A binder for this site on a HicB family protein from Desulfovibrionaceae faces a mixed chemical problem. An exposed strand offers backbone hydrogen bonds, nonpolar side chains lie along it and on a neighbouring helix, and a largely acidic rim surrounds them. The binder has to cover the greasy surface without stranding polar groups away from water.

Target sequence: MYYYFAQFHPDEEKPEIYNVSFPDLPGCVTFGTGLDDAMTQAMDALTGYLEVEMERGEEIPSPSDMETAKAKAEAENRELEIPPHEGTLYLLVPADPKPEPFMRLNISMQPRLVAMIDRRAKECGMTRSGLLAAAAREYMARPVEA

Starting minibinder, 89 residues: GIWNVSMRDLATGEVQRAEVDIDDLDQEVDFDVPPGRYIIELAVERDGEWLTVTAFMLFPQDMTDPRPREKLFRNALRRIKLMARKAAQ

In silico complex, binder last:
């Protein structure tokens, strides 16, 4: 169970649209048509964001109270040149993310191969385990010879 | 500075790639943005290490008008550029 305040900001061009952002989670955004749809989309986006961050092992920012979240949102809106709107709402959004747990494995590999893996992972913006998982999935997609 | 941008469709795995200058908040990229769930990443290698920042976008599937999705994408790109500039400091 996670709860974060979100900004529901009416669209200037289509007033039935609410643009949704999470002041404590600046990379998490969506929108909805009407407030009920916007809340549904906000819950879905928050769940997806948290699952991705948890599966990547990233630290998840603690939620702020309404006043702090509003101040962050207003500051961000100024940086983005988004004008204030009287219809803007700050609502508490629930999520219950279900990330798949990782197993810890002990493996032995030649040091030069590990260095090559780490170099390629860095080039691709991946972790060591991320690259190994991707490579294993690719190899497992190959047919097994009888 | 010039960073790599990628946008991954989480349902299909399709990835669109470009380069952006994180100091130009108004620079756009010509990505397709159909309804779906996306991860946008900006990445650069600095001193043998990769710096990455990530945004998550949900574009509602029931939406038939592309203009709100295009606006959301433009604003998300601006947000993640600001995140990247802060990360680079």
């Amino acid at each position: 169970m996670y709860y974060y305040f979100a900004q529901f900001h009416p669209d200037e061009e289509k007033p039935e649209i609410y643009n949704v952002s999470f002041p404590d989670l600046p990379g998490c955004v969506t929108f909805g048509t009407g407030l009920d749809d916007a809340m549904t989309q906000a819950m879905d986006a928050l769940t997806g964001y948290l699952e991705v961050e948890m599966e990547r092992g990233e630290e998840i920012p603690s939620p702020s109270d309404m006043e702090t979240a509003k101040a962050k949102a207003e500051a961000e809106n100024r940086e983005l040149e988004i004008p204030p709107h009287e219809g803007t709402l700050y609502l508490l959004v629930p999520a219950d993310p279900k990330p798949e747990p990782f197993m810890r494995l002990n493996i032995s590999m030649q040091p030069r191969l590990v260095a090559m893996i780490d170099r390629r992972a860095k080039e691709c913006g991946m972790t060591r385990s991320g690259l190994l998982a991707a490579a294993a999935r690719e190899y497992m997609a190959r047919p097994v010879e009888a | 500075g010039i960073w790599n941008v990628s946008m991954r469709d989480l349902a299909t795995g399709e990835v669109q790639r470009a380069e952006v200058d994180i100091d130009d908040l108004d620079q756009e990229v010509d990505f397709d943005v159909p309804p779906g769930r996306y991860i946008i990443e900006l990445a650069v290698e600095r001193d043998g290490e990769w710096l990455t920042v990530t945004a998550f976008m949900l574009f509602p599937q029931d939406m038939t008008d592309p203009r709100p999705r295009e606006k959301l994408f433009r604003n998300a790109l601006r947000r993640i550029k600001l995140m990247a500039r802060k990360a680079a400091q």

All structures and binding changes described here are computed from modelled interfaces, not measured. In the starting model, the binder's fourth strand pairs with the target's backbone at Gly27 and Val29, while the binder's helix runs past target Phe31 toward Leu80. Each step alters the current lead, the best design so far.

Step 1 changes methionine 57 to glutamate on the pairing strand, where the methionine rests against target Val29. Predicted affinity decreases. Glutamate still reaches the valine, but binder Leu58 loses its packing with target Thr30 and Gln41. Holding a charge against a nonpolar side chain probably costs hydration with little in return.

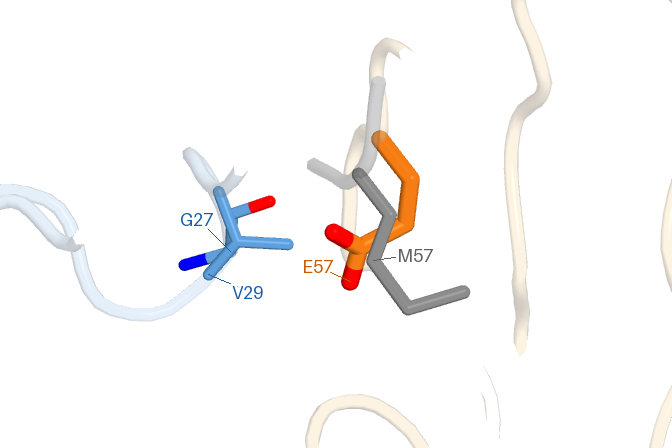
Methionine 57 to glutamate near target Gly27 and Val29, with the old side chain gray, the new one orange and target residues blue. These views use one predicted model apiece and draw its polar contacts as dashes; the discussion ignores those that don't recur across predictions.

Step 2 takes threonine 52 to tyrosine, earlier on that strand, where the threonine has no lasting target contact. Predicted affinity is about the same. The ring only grazes target Glu138, which seems too little to matter, and the starting design remains the current lead.

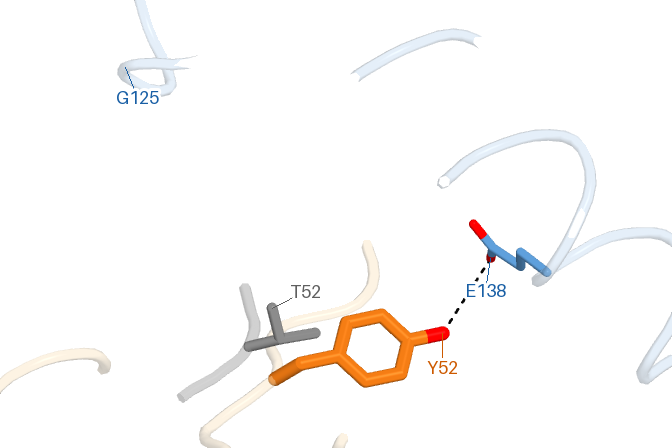
Threonine 52 to tyrosine, with target Gly125 and Glu138.

Step 3 combines alanine 55 to leucine with phenylalanine 56 to tyrosine. The alanine lies against target Gly27. The phenylalanine makes backbone hydrogen bonds to target Gly27 and Val29 and nestles among Ala45, Gly48, Tyr49 and Val52 of the target's helix. Predicted affinity increases greatly, and both replacements enter the current lead.

The new residues keep the same partners. Elsewhere, binder Arg78 gains a salt bridge to target Glu81, and binder Glu41 loses one to target Arg56. Larger side chains may fill the existing space more completely, but neither replacement can be credited separately.

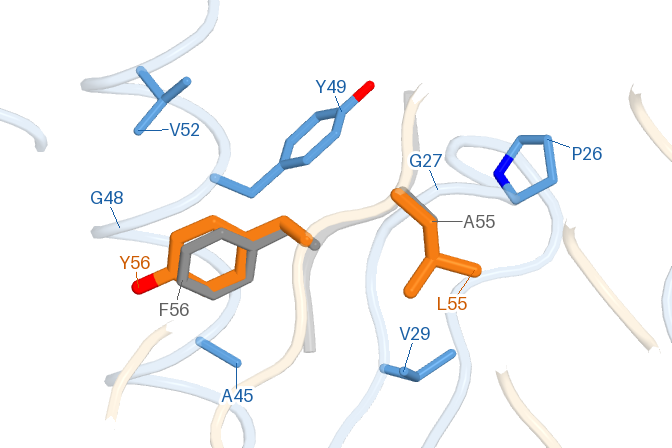
Alanine 55 to leucine and phenylalanine 56 to tyrosine, among target Gly27, Val29, Ala45, Gly48, Tyr49 and Val52.

In step 4, arginine 37 to histidine alters a third-strand residue that forms a salt bridge with target Asp44. The result is a decrease in predicted affinity. Histidine hardly reaches the aspartate, and being shorter and mostly neutral, it probably cannot stand in for the arginine's charge.

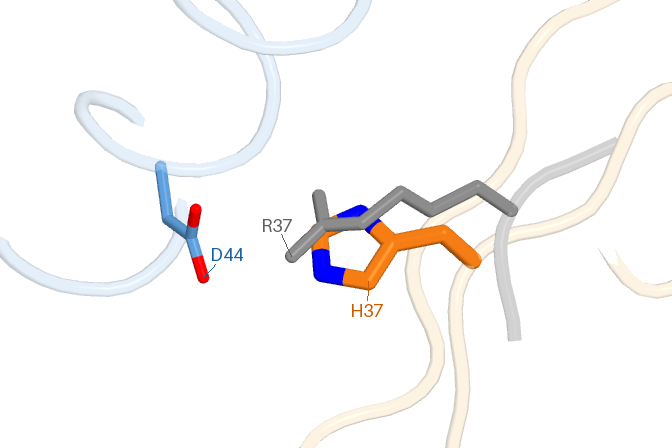
Arginine 37 to histidine, beside target Asp44.

Step 5 turns aspartate 62 to asparagine in the loop after the pairing strand, where the aspartate has no consistent target partner. Predicted affinity holds roughly steady, so the current lead stays. The amide forms a hydrogen bond with target Asp37, but such a bond may do little more than replace one to water.

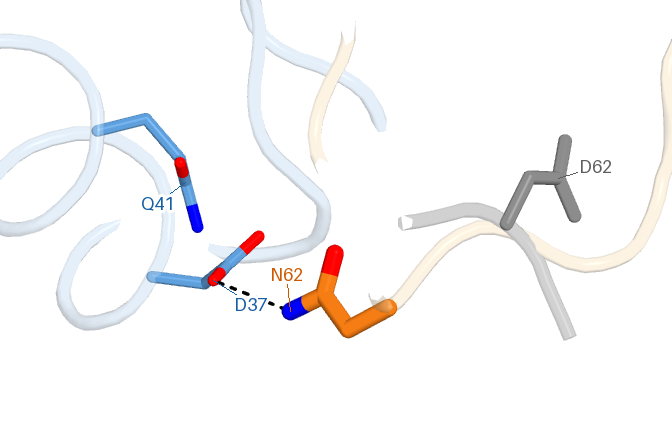
Aspartate 62 to asparagine near target Asp37 and Gln41, with the old binder overlaid on the new pose.

Step 6 changes lysine 71 to tyrosine in the binder's helix. The lysine lies against target Asp11 and forms a salt bridge with it. Predicted affinity decreases. Tyrosine preserves the contact but not the bridge, and binder Arg78 also loses its bridge to target Glu81. This acidic loop appears to prefer a positive charge to an aromatic ring.

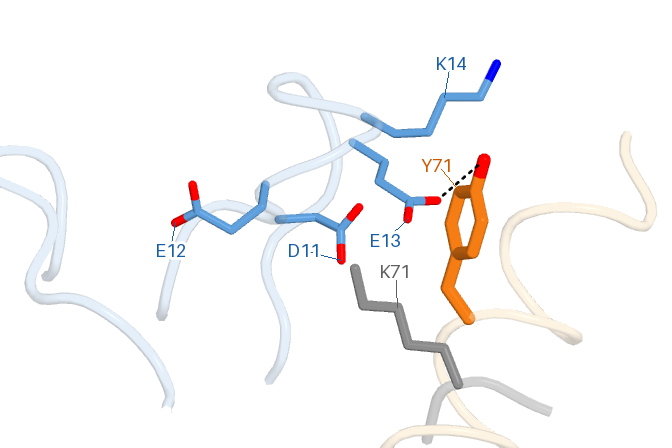
Lysine 71 to tyrosine, beside target Asp11, Glu12, Glu13 and Lys14.

Step 7, glutamate 14 to isoleucine, concerns a second-strand residue with no stable hold on the target. There is little change in predicted affinity, and the replacement is set aside. Isoleucine finds no partner either, so its nonpolar surface presumably goes unused.

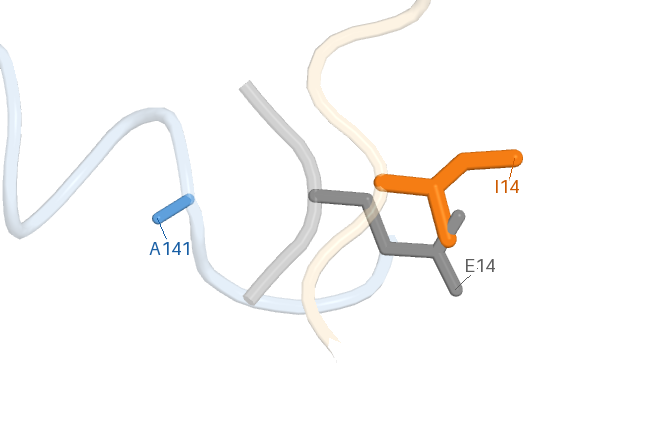
Glutamate 14 to isoleucine, with target Ala141.

Step 8 takes leucine 72 to glycine, removing a helix side chain that touches target Val29, Thr30 and Phe31. Predicted affinity increases, and the glycine is carried forward. It makes no persistent contact itself, but binder Phe59 now meets target Phe31, while binder Arg78 loses its bridge to target Glu81. Removing bulk may let neighbouring groups settle, although the contacts alone do not explain the gain.

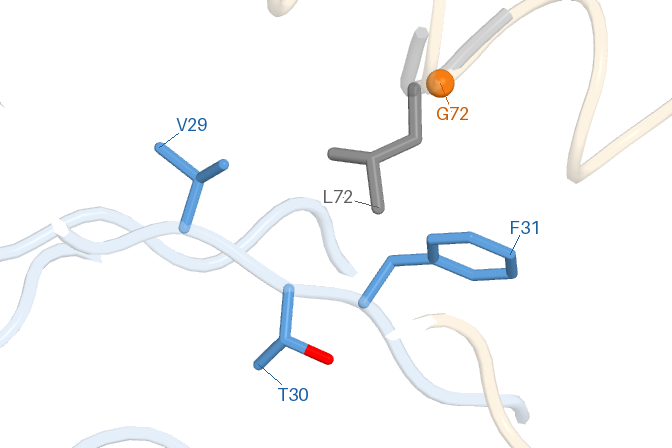
Leucine 72 to glycine, opposite target Val29, Thr30 and Phe31.

Step 9 pairs phenylalanine 59 to isoleucine with aspartate 62 to asparagine. The phenylalanine leans on target Phe31, and the aspartate is still unengaged. An increase in predicted affinity brings both into the current lead.

Isoleucine keeps the contact with target Phe31, binder Pro68 leaves that ring, and the asparagine again bonds to target Asp37. Since asparagine alone made little difference, the compact isoleucine may be what helps. That earlier comparison had leucine at position 72, however, so the credit remains uncertain.

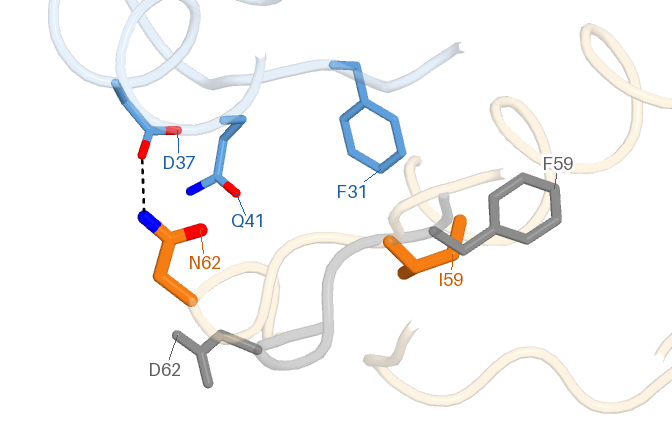
Phenylalanine 59 to isoleucine and aspartate 62 to asparagine, with target Phe31, Asp37 and Gln41.

Step 10 makes two helix replacements, arginine 69 to valine and arginine 78 to methionine. The first arginine brushes target Phe31, and the second donates a hydrogen bond to the backbone of target Leu80. Predicted affinity decreases. Each new side chain only skims its partner. The lost hydrogen bond could be responsible, as could removing two positive charges near an acidic surface.

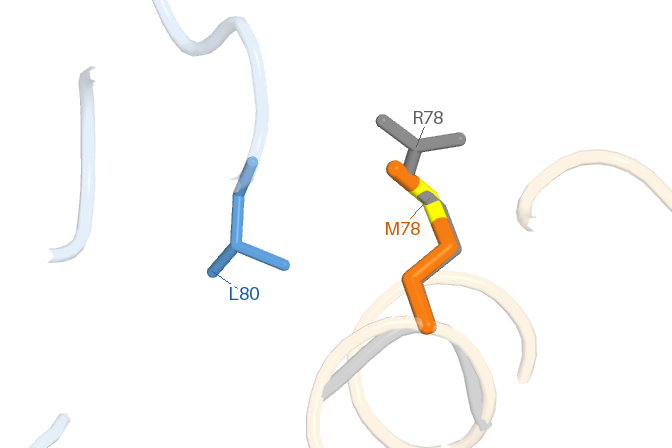
Arginine 78 to methionine near target Leu80, with the old binder overlaid on the new pose.

Step 11 joins methionine 57 to valine with leucine 82 to arginine. The methionine touches target Val29, and the leucine, late in the helix, covers target Glu79 and Leu80. Together the replacements decrease predicted affinity. Valine retains its neighbour, while arginine contacts target Leu80 and bonds to the backbone of Glu79. Among other shifts, binder Asp65 loses its salt bridge to target Lys14. Either replacement might disturb how the binder sits.

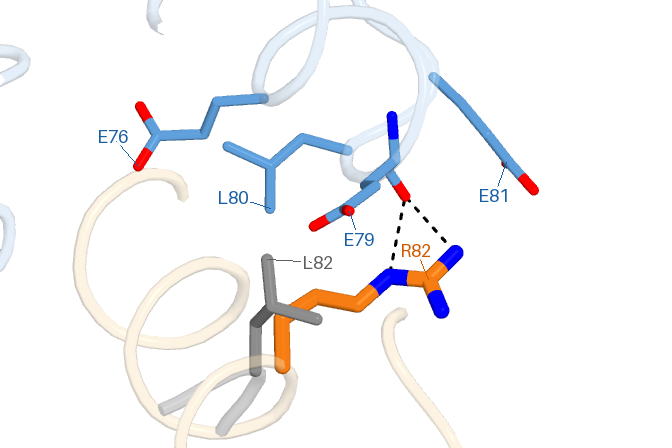
Leucine 82 to arginine, among target Glu76, Glu79, Leu80 and Glu81.

Step 12 changes glutamate 49 to arginine and threonine 54 to valine, both on the fourth strand. The glutamate has no regular partner, and the threonine lightly touches target Gly27 and Arg56. Predicted affinity is essentially unchanged, and neither is kept. The new residues are just as marginal, which probably explains the tolerance.

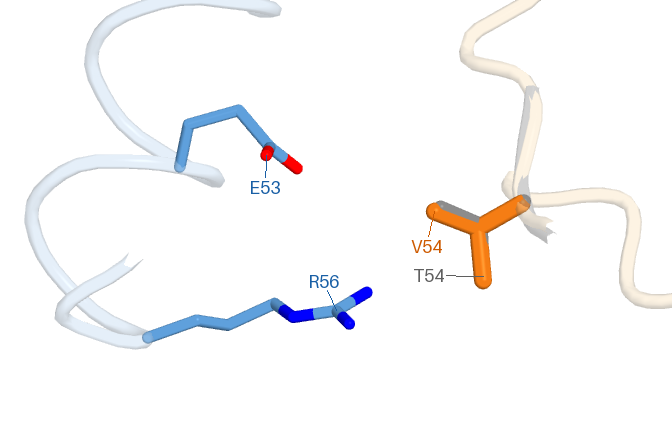
Threonine 54 to valine near target Glu53 and Arg56, with the old binder overlaid on the new pose.

Step 13 couples glutamine 27 to glutamate, in a loop without steady target contact, with asparagine 75 to tryptophan, at a helix position that just reaches target Asn19. Predicted affinity stays about level, leaving the current lead in place. The glutamate remains free, while tryptophan spreads over target Asn19, Ser21, Val29 and Phe31. Losses nearby, including the bridge from binder Asp65 to target Lys14, may offset that added packing.

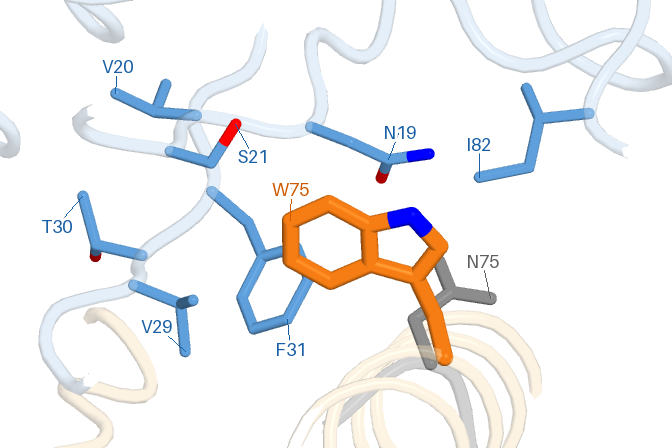
Asparagine 75 to tryptophan, with target Asn19, Ser21, Val29 and Phe31.

Step 14 takes tyrosine 56 to tryptophan and alanine 76 to lysine. The tyrosine sits against the target's helix, and the alanine grazes target Val29. Predicted affinity decreases sharply. Tryptophan keeps the backbone pairing and touches target Tyr49 and Val52, but loses Ala45 and Gly48. Lysine lies against target Val29 and bonds to Asn19 and the Thr30 backbone. The double ring may be too large to seat properly, or the lysine's charge may be costly to bury.

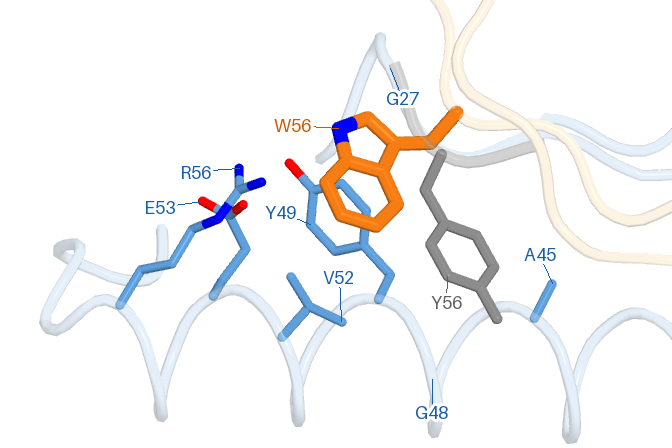
Tyrosine 56 to tryptophan, with target Gly27, Ala45, Gly48, Tyr49 and Val52.

In step 15, isoleucine 59 to tryptophan accompanies proline 60 to phenylalanine, where the pairing strand becomes a loop. Both old residues contact target Phe31, and the proline also meets Gln41. A large decrease in predicted affinity follows. Tryptophan still touches target Phe31, but phenylalanine trades the proline's packing for a backbone hydrogen bond to target Gln41. Binder Leu58 loses some packing, and binder Asn62 loses its hydrogen bond. Added bulk, or the loss of proline's rigidity, probably distorts this turn.

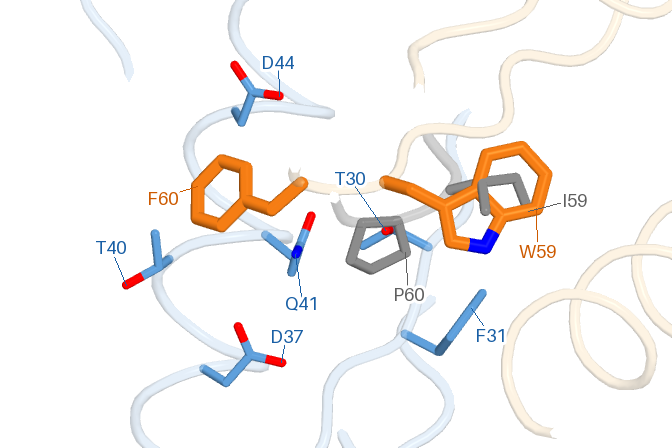
Isoleucine 59 to tryptophan and proline 60 to phenylalanine, near target Phe31, Asp37 and Gln41.

Step 16 changes glutamate 49 to asparagine, at a strand position lacking a steady partner. Predicted affinity scarcely moves, and the current lead stands. Asparagine also stays unengaged, suggesting that charge matters little here.

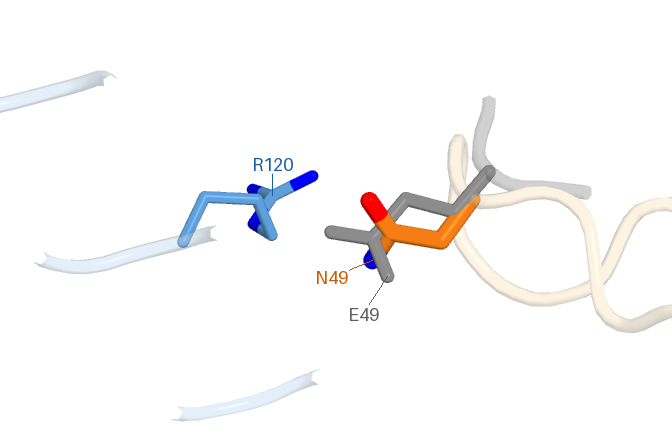
Glutamate 49 to asparagine, with target Arg120.

Step 17 combines methionine 57 to tyrosine with isoleucine 59 to valine. The old residues rest on target Val29 and Phe31, respectively. Predicted affinity remains similar, so neither replacement is adopted. Tyrosine spans both target residues, while valine hardly reaches the ring, and the two effects may cancel.

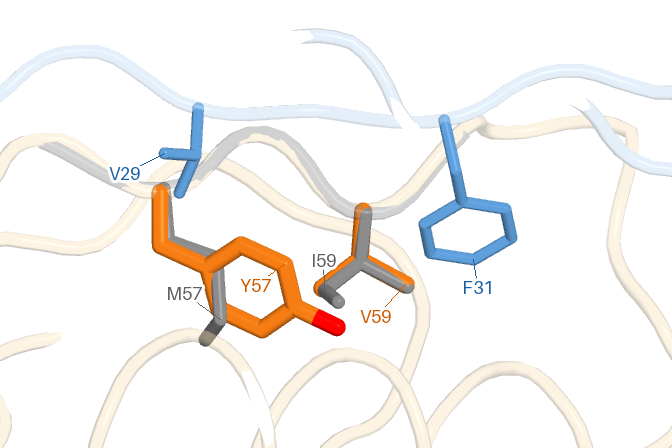
Methionine 57 to tyrosine and isoleucine 59 to valine, with target Val29 and Phe31.

The best design overall is the lead from step 9, carrying Leu55, Tyr56, Ile59, Asn62 and Gly72. Its predicted affinity is far above that of the start, and its interface is modelled with confidence.

Final sequence: GIWNVSMRDLATGEVQRAEVDIDDLDQEVDFDVPPGRYIIELAVERDGEWLTVTLYMLIPQNMTDPRPREKGFRNALRRIKLMARKAAQ

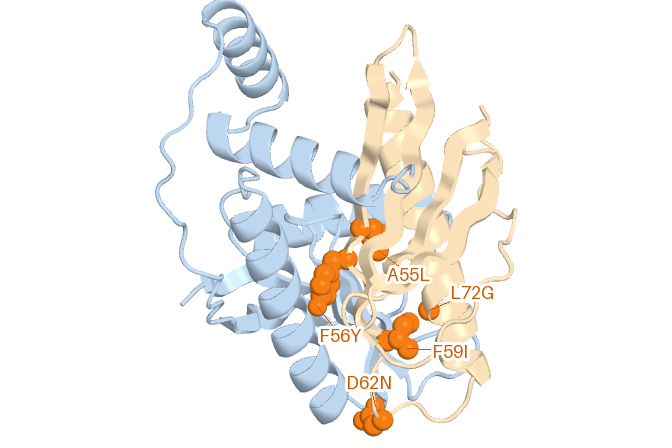
The final complex, with the target pale blue, the binder pale orange and side chains that differ from the start as orange spheres.

The predictions favor a binder whose residues 56 and 58 pair with the target's backbone, within a largely nonpolar stretch. Binder Leu55 and Met57 cover target Val29, binder Tyr56 and Leu58 fit against the target's helix, and binder Ile59, Pro60 and Met63 gather around target Phe31. At binder position 72, glycine is preferred to leucine.

Around this core, they favor positive side chains facing the target's acids: binder Arg37 with Asp44, Lys71 with Asp11 and Glu13, Arg79 with Glu76, and Lys86 with Glu79, although the last two binder positions are never varied. Binder Asn62 and Arg78 add hydrogen bonds. The predictions argue against an acid at binder position 57 and against giving up the charge at 37 or 71. Less certainly, because the replacements come in pairs, they also disfavor tryptophan at 56 or 59, phenylalanine at 60 and lysine at 76.